Interviewer: The target is a response regulator receiver domain-containing protein from Sanguibacter, possibly just one domain of it: MAGSALGGSHPSAQGPAVVVIEDDADIRALIHSVLVRGGLQVHIARCGLEGLALVATVRPALVTLDVGLPDIDGYEVLRRLRADPRNGDLPVLLLSARSQEEELTETCAFLAKPFRARELRATVAGLIAAQPSPPAA

The starting design is a 67-residue minibinder: PSMIEIIKMIIKIVESAKRRAEELYEENGKDPYIKEIIENLEDALVDLDVMLVKEKKREREEEEENQ

Predicted starting complex, target first:
């Protein structure tokens, strides 16, 4: 748990919200387990358009975003997220089967498929820890 | 007990072991060997969670075939 300053192993009641945009049931189960056990409040979308709507209502602290979605590709989802200024600092973790060819930004990280639970856990912890204090509700 | 119930029982046992390992970690100066044990237990819990999801899907599909 290198990225967590305060040991995020406690399953507390309410953690930061995360939107997971992933159509593959097996990958979705893995991501869900890692994030829930990490104390995060997980919201699932199974396609890009559903994901965009869910981000707008949930206002998550992090999005995990599969590039290969059935409706629109994840880069288009990212583009649309960034078109909304409310999402300018929203961390996005891109998940892709391809080698990384896209430029990483301060608020966009990449994890190649296949990935292990430990890799996902560490990457997400790092992205959450890099956030400034969450805004008041 | 069903496969699902057995998996759930194993999850509870591993969760308990992880909680005890976390206590040991805090009590022993955050020893990196204990940290590694905690990480291994967490990985096992994730594997068990995924296995549970797959087993629930398999049982649902078998019920549909029998209908």
């Amino acid at each position: 748990m290198a990225g967590s300053a305060l040991g995020g192993s406690h399953p507390s009641a309410q953690g930061p919200a995360v939107v997971v945009i992933e159509d593959d049931a097996d990958i979705r189960a893995l991501i869900h387990s890692v994030l829930v056990r990490g104390g995060l409040q997980v919201h699932i979308a199974r396609c890009g358009l559903e994901g965009l709507a869910l981000v707008a209502t949930v206002r998550p602290a992090l999005v995990t975003l599969d590039v290969g979605l059935p409706d629109i590709d994840g880069y288009e989802v990212l583009r649309r997220l960034r078109a909304d200024p409310r999402n300018g600092d929203l961390p996005v973790l891109l998940l892709s089967a391809r080698s990384q060819e896209e430029e990483l930004t301060e608020t966009c990280a990449f994890l190649a498929k296949p990935f292990r639970a430990r890799e996902l856990r560490a990457t997400v912890a790092g992205l959450i820890a890099a956030q400034p204090s969450p805004p008041a509700a | 007990p069903s496969m699902i119930e057995i998996i759930k029982m194993i999850i509870k046992i591993v969760e308990s072991a992880k909680r005890r390992a976390e206590e040991l970690y805090e009590e022993n100066g955050k020893d990196p060997y204990i940290k590694e044990i905690i990480e291994n237990l967490e990985d096992a819990l994730v594997d068990l969670d995924v296995m549970l999801v797959k087993e629930k899907k398999r049982e649902r599909e078998e019920e549909e075939e029998n209908q």

How does it sit?

Designer: All structures and binding effects here come from prediction, not laboratory measurement. The binder lays its second helix across the target's helices. Its Val46, Val50 and Val53 cover a nonpolar patch of target Ala29, Leu30, Val34 and Ala117. Binder Glu15, from the first helix, and Asp49 pair with target Arg37, while binder Glu36, Glu39 and Asp43 engage target Arg118 and Arg121.

Interviewer: The first round is Ser16Glu/Glu42Leu/Asp47Tyr. Glu42 rests against target Arg37 and Arg121, and the other two have no steady contact. How does it compare?

Designer: It is predicted to outperform the start and becomes the current lead. Leu42 keeps both arginine contacts, and Glu16 stays clear. Tyr47 meets target Leu30 and Ala117, hydrogen-bonding to the latter's backbone. Binder Val46 also gains target Ser33, and binder Lys54 forms a salt bridge with target Asp26. Fuller nonpolar coverage may help, though no mutation is isolated.

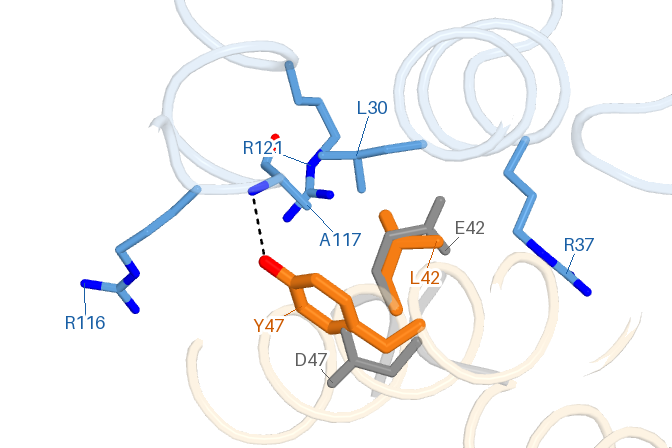
Glu42Leu/Asp47Tyr near target Leu30, Arg37, Ala117 and Arg121, with old side chains gray, new ones orange and target residues blue. In every panel, a dashed line is a polar contact in that particular model; only those that persist from model to model count as bonds in the text.

Interviewer: Leu45 leans on target Arg37. Could Leu45Ala tighten the hold?

Designer: The predicted hold stays similar, so the lead stands. Alanine still touches Arg37, suggesting the extra bulk adds little.

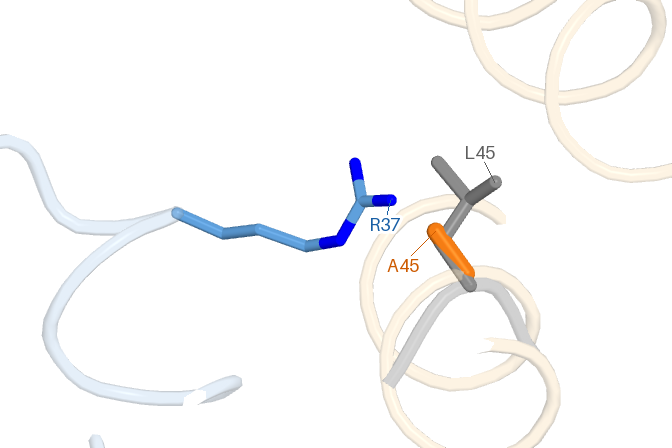
Leu45Ala beside target Arg37.

Interviewer: Does Asp43Glu/Leu45Asp/Tyr47Ser improve or spoil binding? Asp43 bridges target Arg118 and Arg121, Leu45 touches target Arg37, and Tyr47 covers target Leu30 and Ala117.

Designer: It spoils predicted binding badly, leaving no reliable placement. Losing the ring or lengthening the acid could be responsible, as could the new charge at 45.

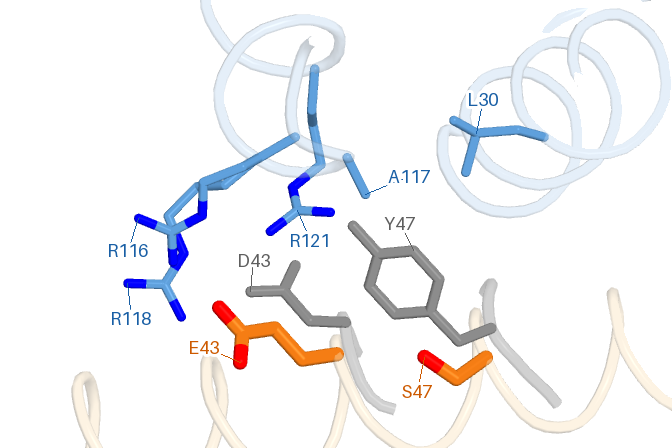
Asp43Glu/Tyr47Ser overlaid on the lead's pose, near target Leu30, Ala117, Arg118 and Arg121.

Interviewer: Lys54 pairs with target Asp26. What should Lys54Arg do?

Designer: Little change is expected, and we keep lysine. Arginine touches Asp26 without the salt bridge, so that pairing seems dispensable.

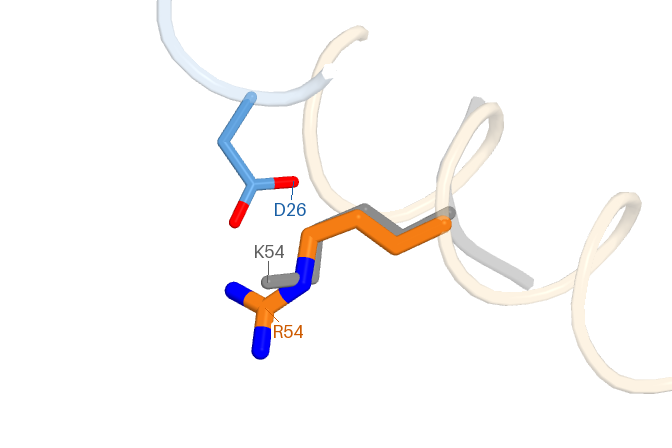
Lys54Arg beside target Asp26.

Interviewer: Is Glu15Leu/Glu36Met/Glu39Ser worth pursuing? These glutamates pair with target Arg37, Arg118 and Arg121, respectively.

Designer: No, it is predicted to bind far worse, with no trustworthy pose. Removing three acids probably leaves this basic surface poorly matched.

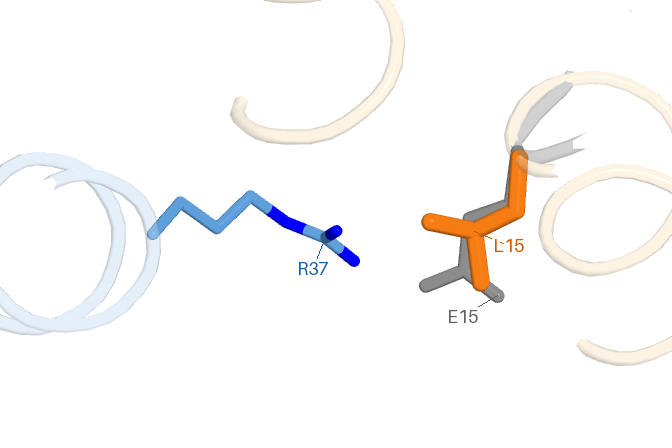
Glu15Leu overlaid on the lead's pose, beside target Arg37.

Interviewer: How does Glu23Ile/Tyr33Val/Val53Glu compare? Only Val53 has a steady contact, with target Ala29.

Designer: It probably matches the current lead, which stays. Glu53 still touches Ala29, though binder Val50 no longer does, and the other two remain off the interface. Position 53 seems exposed enough to accept a charge.

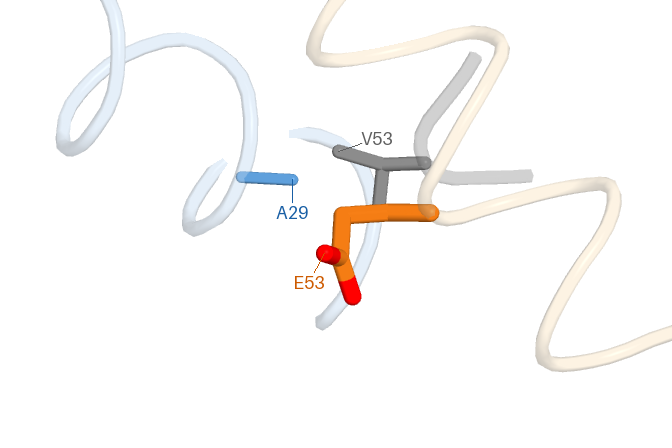
Val53Glu beside target Ala29.

Interviewer: Could Val46Ile/Val53Leu/Lys54Met grip more tightly? Val46 sits against target Ser33, Val34 and Ala117, Val53 against target Ala29, and Lys54 pairs with target Asp26.

Designer: No, the modelled grip is looser. All three keep their neighbors, but the salt bridge goes. Arg54 lost that harmlessly, so crowding or the missing positive charge may matter; the contacts don't settle it.

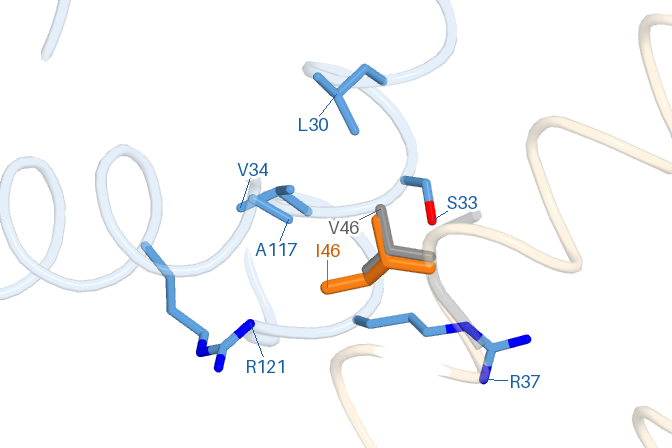
Val46Ile among target Ser33, Val34 and Ala117.

Interviewer: Lys57 has no steady partner. Does Lys57Arg help or hurt?

Designer: It improves predicted binding and joins the current lead. Arg57 forms a salt bridge with target Asp26, probably because its longer reach and broad charged tip suit that carboxylate.

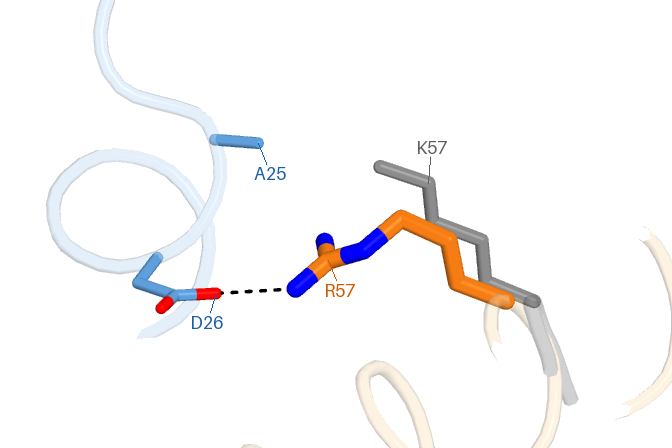
Lys57Arg near target Ala25 and Asp26.

Interviewer: What do you expect from Glu15Lys/Asp49Glu/Val53Phe? Both acids pair with target Arg37, Asp49 also hydrogen-bonds to target Ser33, and Val53 touches target Ala29.

Designer: Greatly diminished binding is expected, and the placement becomes uncertain. Lysine could repel Arg37, while the two larger replacements may fit poorly.

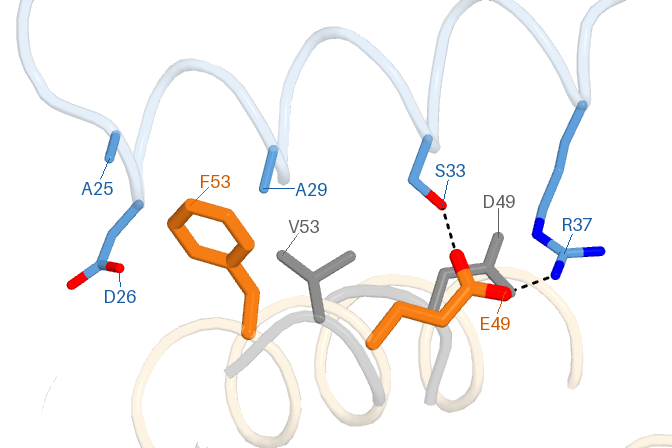
Asp49Glu/Val53Phe near target Ala29, Ser33 and Arg37.

Interviewer: Ile11, in the first helix, only grazes target Arg37. Is Ile11Tyr worth pursuing?

Designer: No, its predicted binding is much worse. Tyrosine hydrogen-bonds to Arg37, but binder Glu15 loses its salt bridge there, and binder Asp43 fits less closely against target Arg118. The new bond apparently displaces a more valuable arrangement.

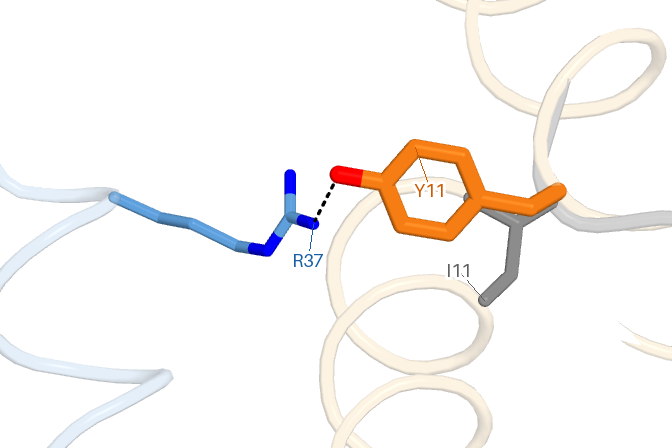
Ile11Tyr beside target Arg37, with the old binder overlaid on the new pose.

Interviewer: Asn40 hydrogen-bonds to target Arg118. How does Asn40Ile compare?

Designer: It probably performs about equally, so asparagine stays. Isoleucine just brushes Arg118, and binder Asp43 loses some contact there too. The neighboring salt bridges presumably suffice.

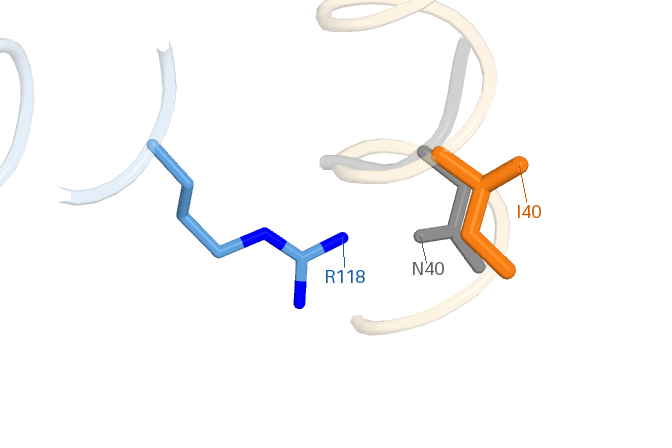
Asn40Ile beside target Arg118.

Interviewer: Could Lys18Ile/Leu42Ser/Lys54Met strengthen the hold? Lys18 has no steady contact, Leu42 touches target Arg37 and Arg121, and Lys54 pairs with target Asp26.

Designer: No, the computed hold is far weaker. Ser42 loses Arg37 and scarcely reaches Arg121, Met54 touches Asp26 without pairing, and binder Val46 loses target Ser33. Ile18 stays clear. A gap at 42 is one plausible cause.

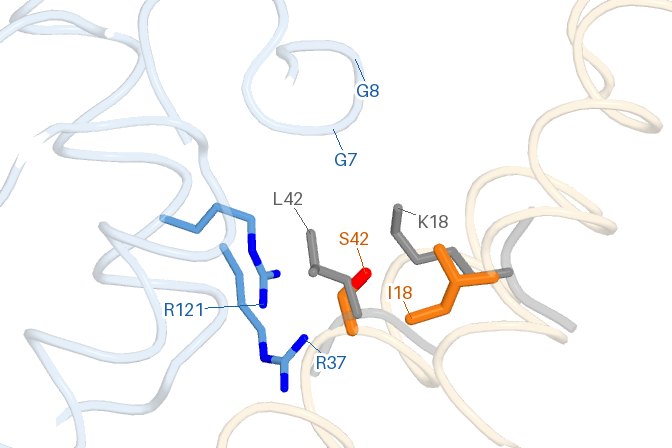
Leu42Ser/Lys18Ile with target Gly7, Gly8, Arg37 and Arg121.

Interviewer: Asp49 links target Ser33 and Arg37. Does Asp49Gly improve or spoil things?

Designer: It severely spoils predicted binding, and no dependable pose emerges. Glycine can make neither side-chain bond and may also loosen the helix.

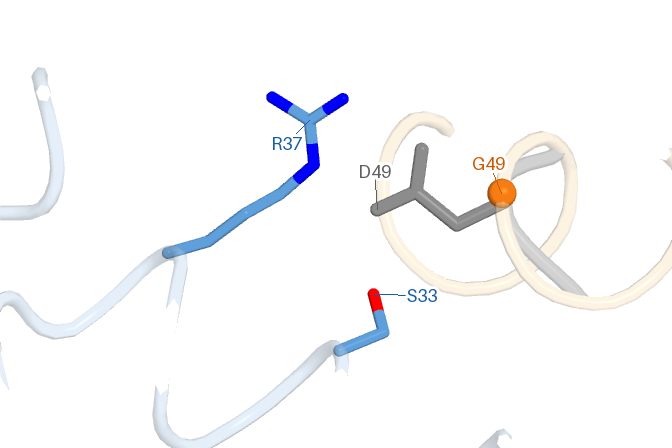
Asp49Gly overlaid on the lead's pose, near target Ser33 and Arg37.

Interviewer: Glu39 pairs with target Arg121. What effect should Glu39Asp have?

Designer: Essentially none is expected, and the lead is unchanged. The shorter acid loses that bridge, but its backbone hydrogen-bonds to target Arg118, perhaps compensating.

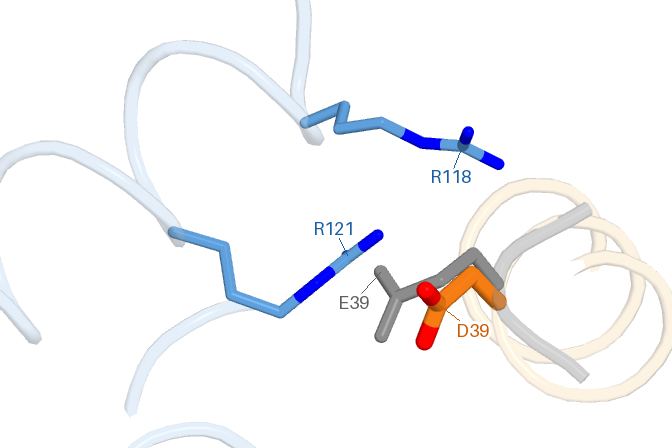
Glu39Asp near target Arg118 and Arg121.

Interviewer: Is Glu15Ala/Asp49Trp/Arg57Lys worth taking forward? Glu15 and Asp49 hold target Arg37, Asp49 also bonds to target Ser33, and Arg57 pairs with target Asp26.

Designer: No, predicted binding drops sharply, without a credible pose. Both acids facing Arg37 are gone, tryptophan may crowd the target helix, and the earlier gain at 57 is reversed.

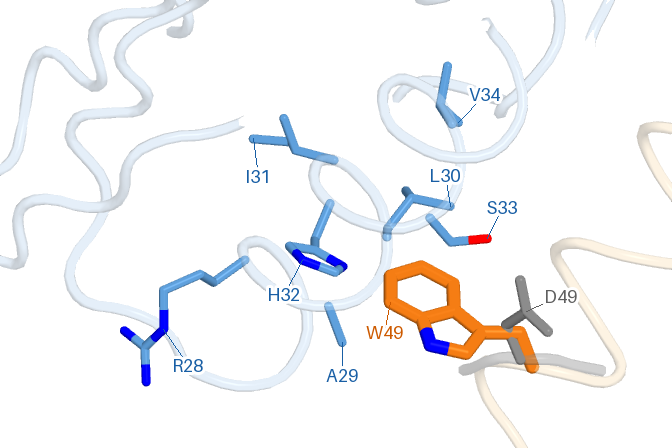
Asp49Trp overlaid on the lead's pose, near target Ala29, Leu30 and Ser33.

Interviewer: How does Glu15Phe/Leu42Ala/Lys54Tyr compare? Glu15 pairs with target Arg37, Leu42 lies against target Arg37 and Arg121, and Lys54 pairs with target Asp26.

Designer: It probably falls far below the current lead, and its placement is unresolved. Arg37 would lose both a charged partner and nonpolar cover, although Tyr54 could contribute too.

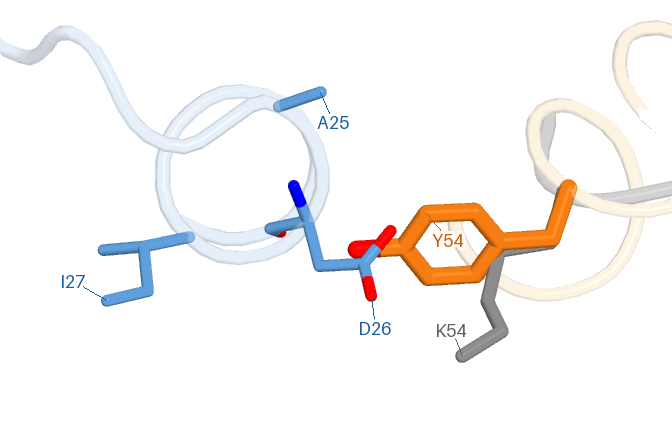
Lys54Tyr overlaid on the lead's pose, near target Ala25, Asp26 and Ile27.

Interviewer: Could Leu42Arg, at that spot between target Arg37 and Arg121, tighten the hold?

Designer: No, a looser hold is predicted. Arg42 keeps Arg121 but loses Arg37. A positive charge between two arginines probably suits them less than leucine, which can cover their hydrocarbon stems.

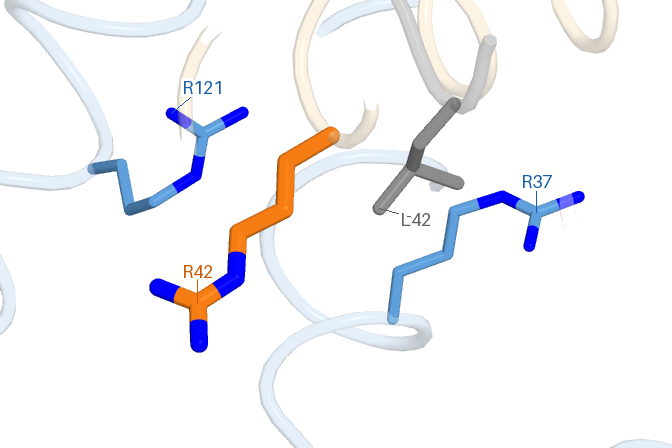
Leu42Arg near target Arg37 and Arg121.

Interviewer: Does Glu39Lys/Leu42Ile/Lys54Leu help or harm? Glu39 pairs with target Arg121, Leu42 touches target Arg37 and Arg121, and Lys54 pairs with target Asp26.

Designer: It greatly harms modelled binding. Lys39 only skims target Arg118 and Arg121, Ile42 retains just Arg121, and Leu54 hardly reaches Asp26. Repulsion and lost cover may combine.

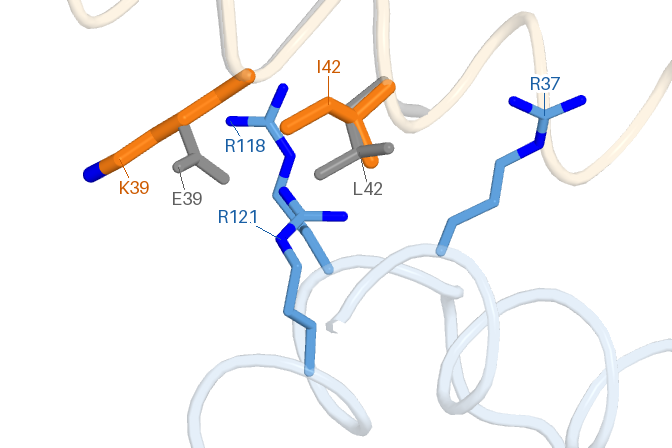
Leu42Ile/Glu39Lys near target Arg37, Arg118 and Arg121.

Interviewer: Which design comes out best overall?

Designer: The one carrying Ser16Glu/Glu42Leu/Asp47Tyr/Lys57Arg, with a confidently modelled interface and better predicted binding than the start: PSMIEIIKMIIKIVEEAKRRAEELYEENGKDPYIKEIIENLLDALVYLDVMLVKEKRREREEEEENQ

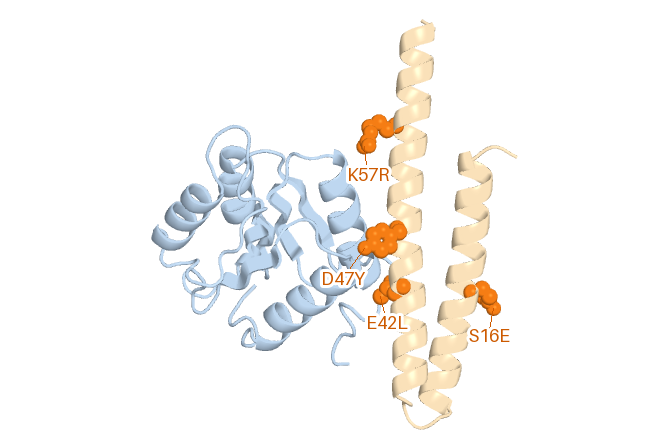
The final complex, target pale blue and binder pale orange, with side chains that differ from the start as orange spheres.

Interviewer: What does this target want from a binder?

Designer: The predictions favor acids facing its arginines, around a nonpolar center. For target Arg37, keep binder Asp49 and Glu15, though Glu15 is never changed alone. Binder Glu36, Asp43 and either acid at 39 suit target Arg118 and Arg121. Leu42 fits between target Arg37 and Arg121, while binder Val46, Tyr47 and Val50 cover the nonpolar patch. Arginine at binder position 57 suits target Asp26.

Binder positions 40, 45 and 53 tolerate some change, and 54 accepts lysine or arginine. Avoid glycine at 49, tyrosine at 11, positive charge at 42, and stripping several acids from the face that meets the arginines.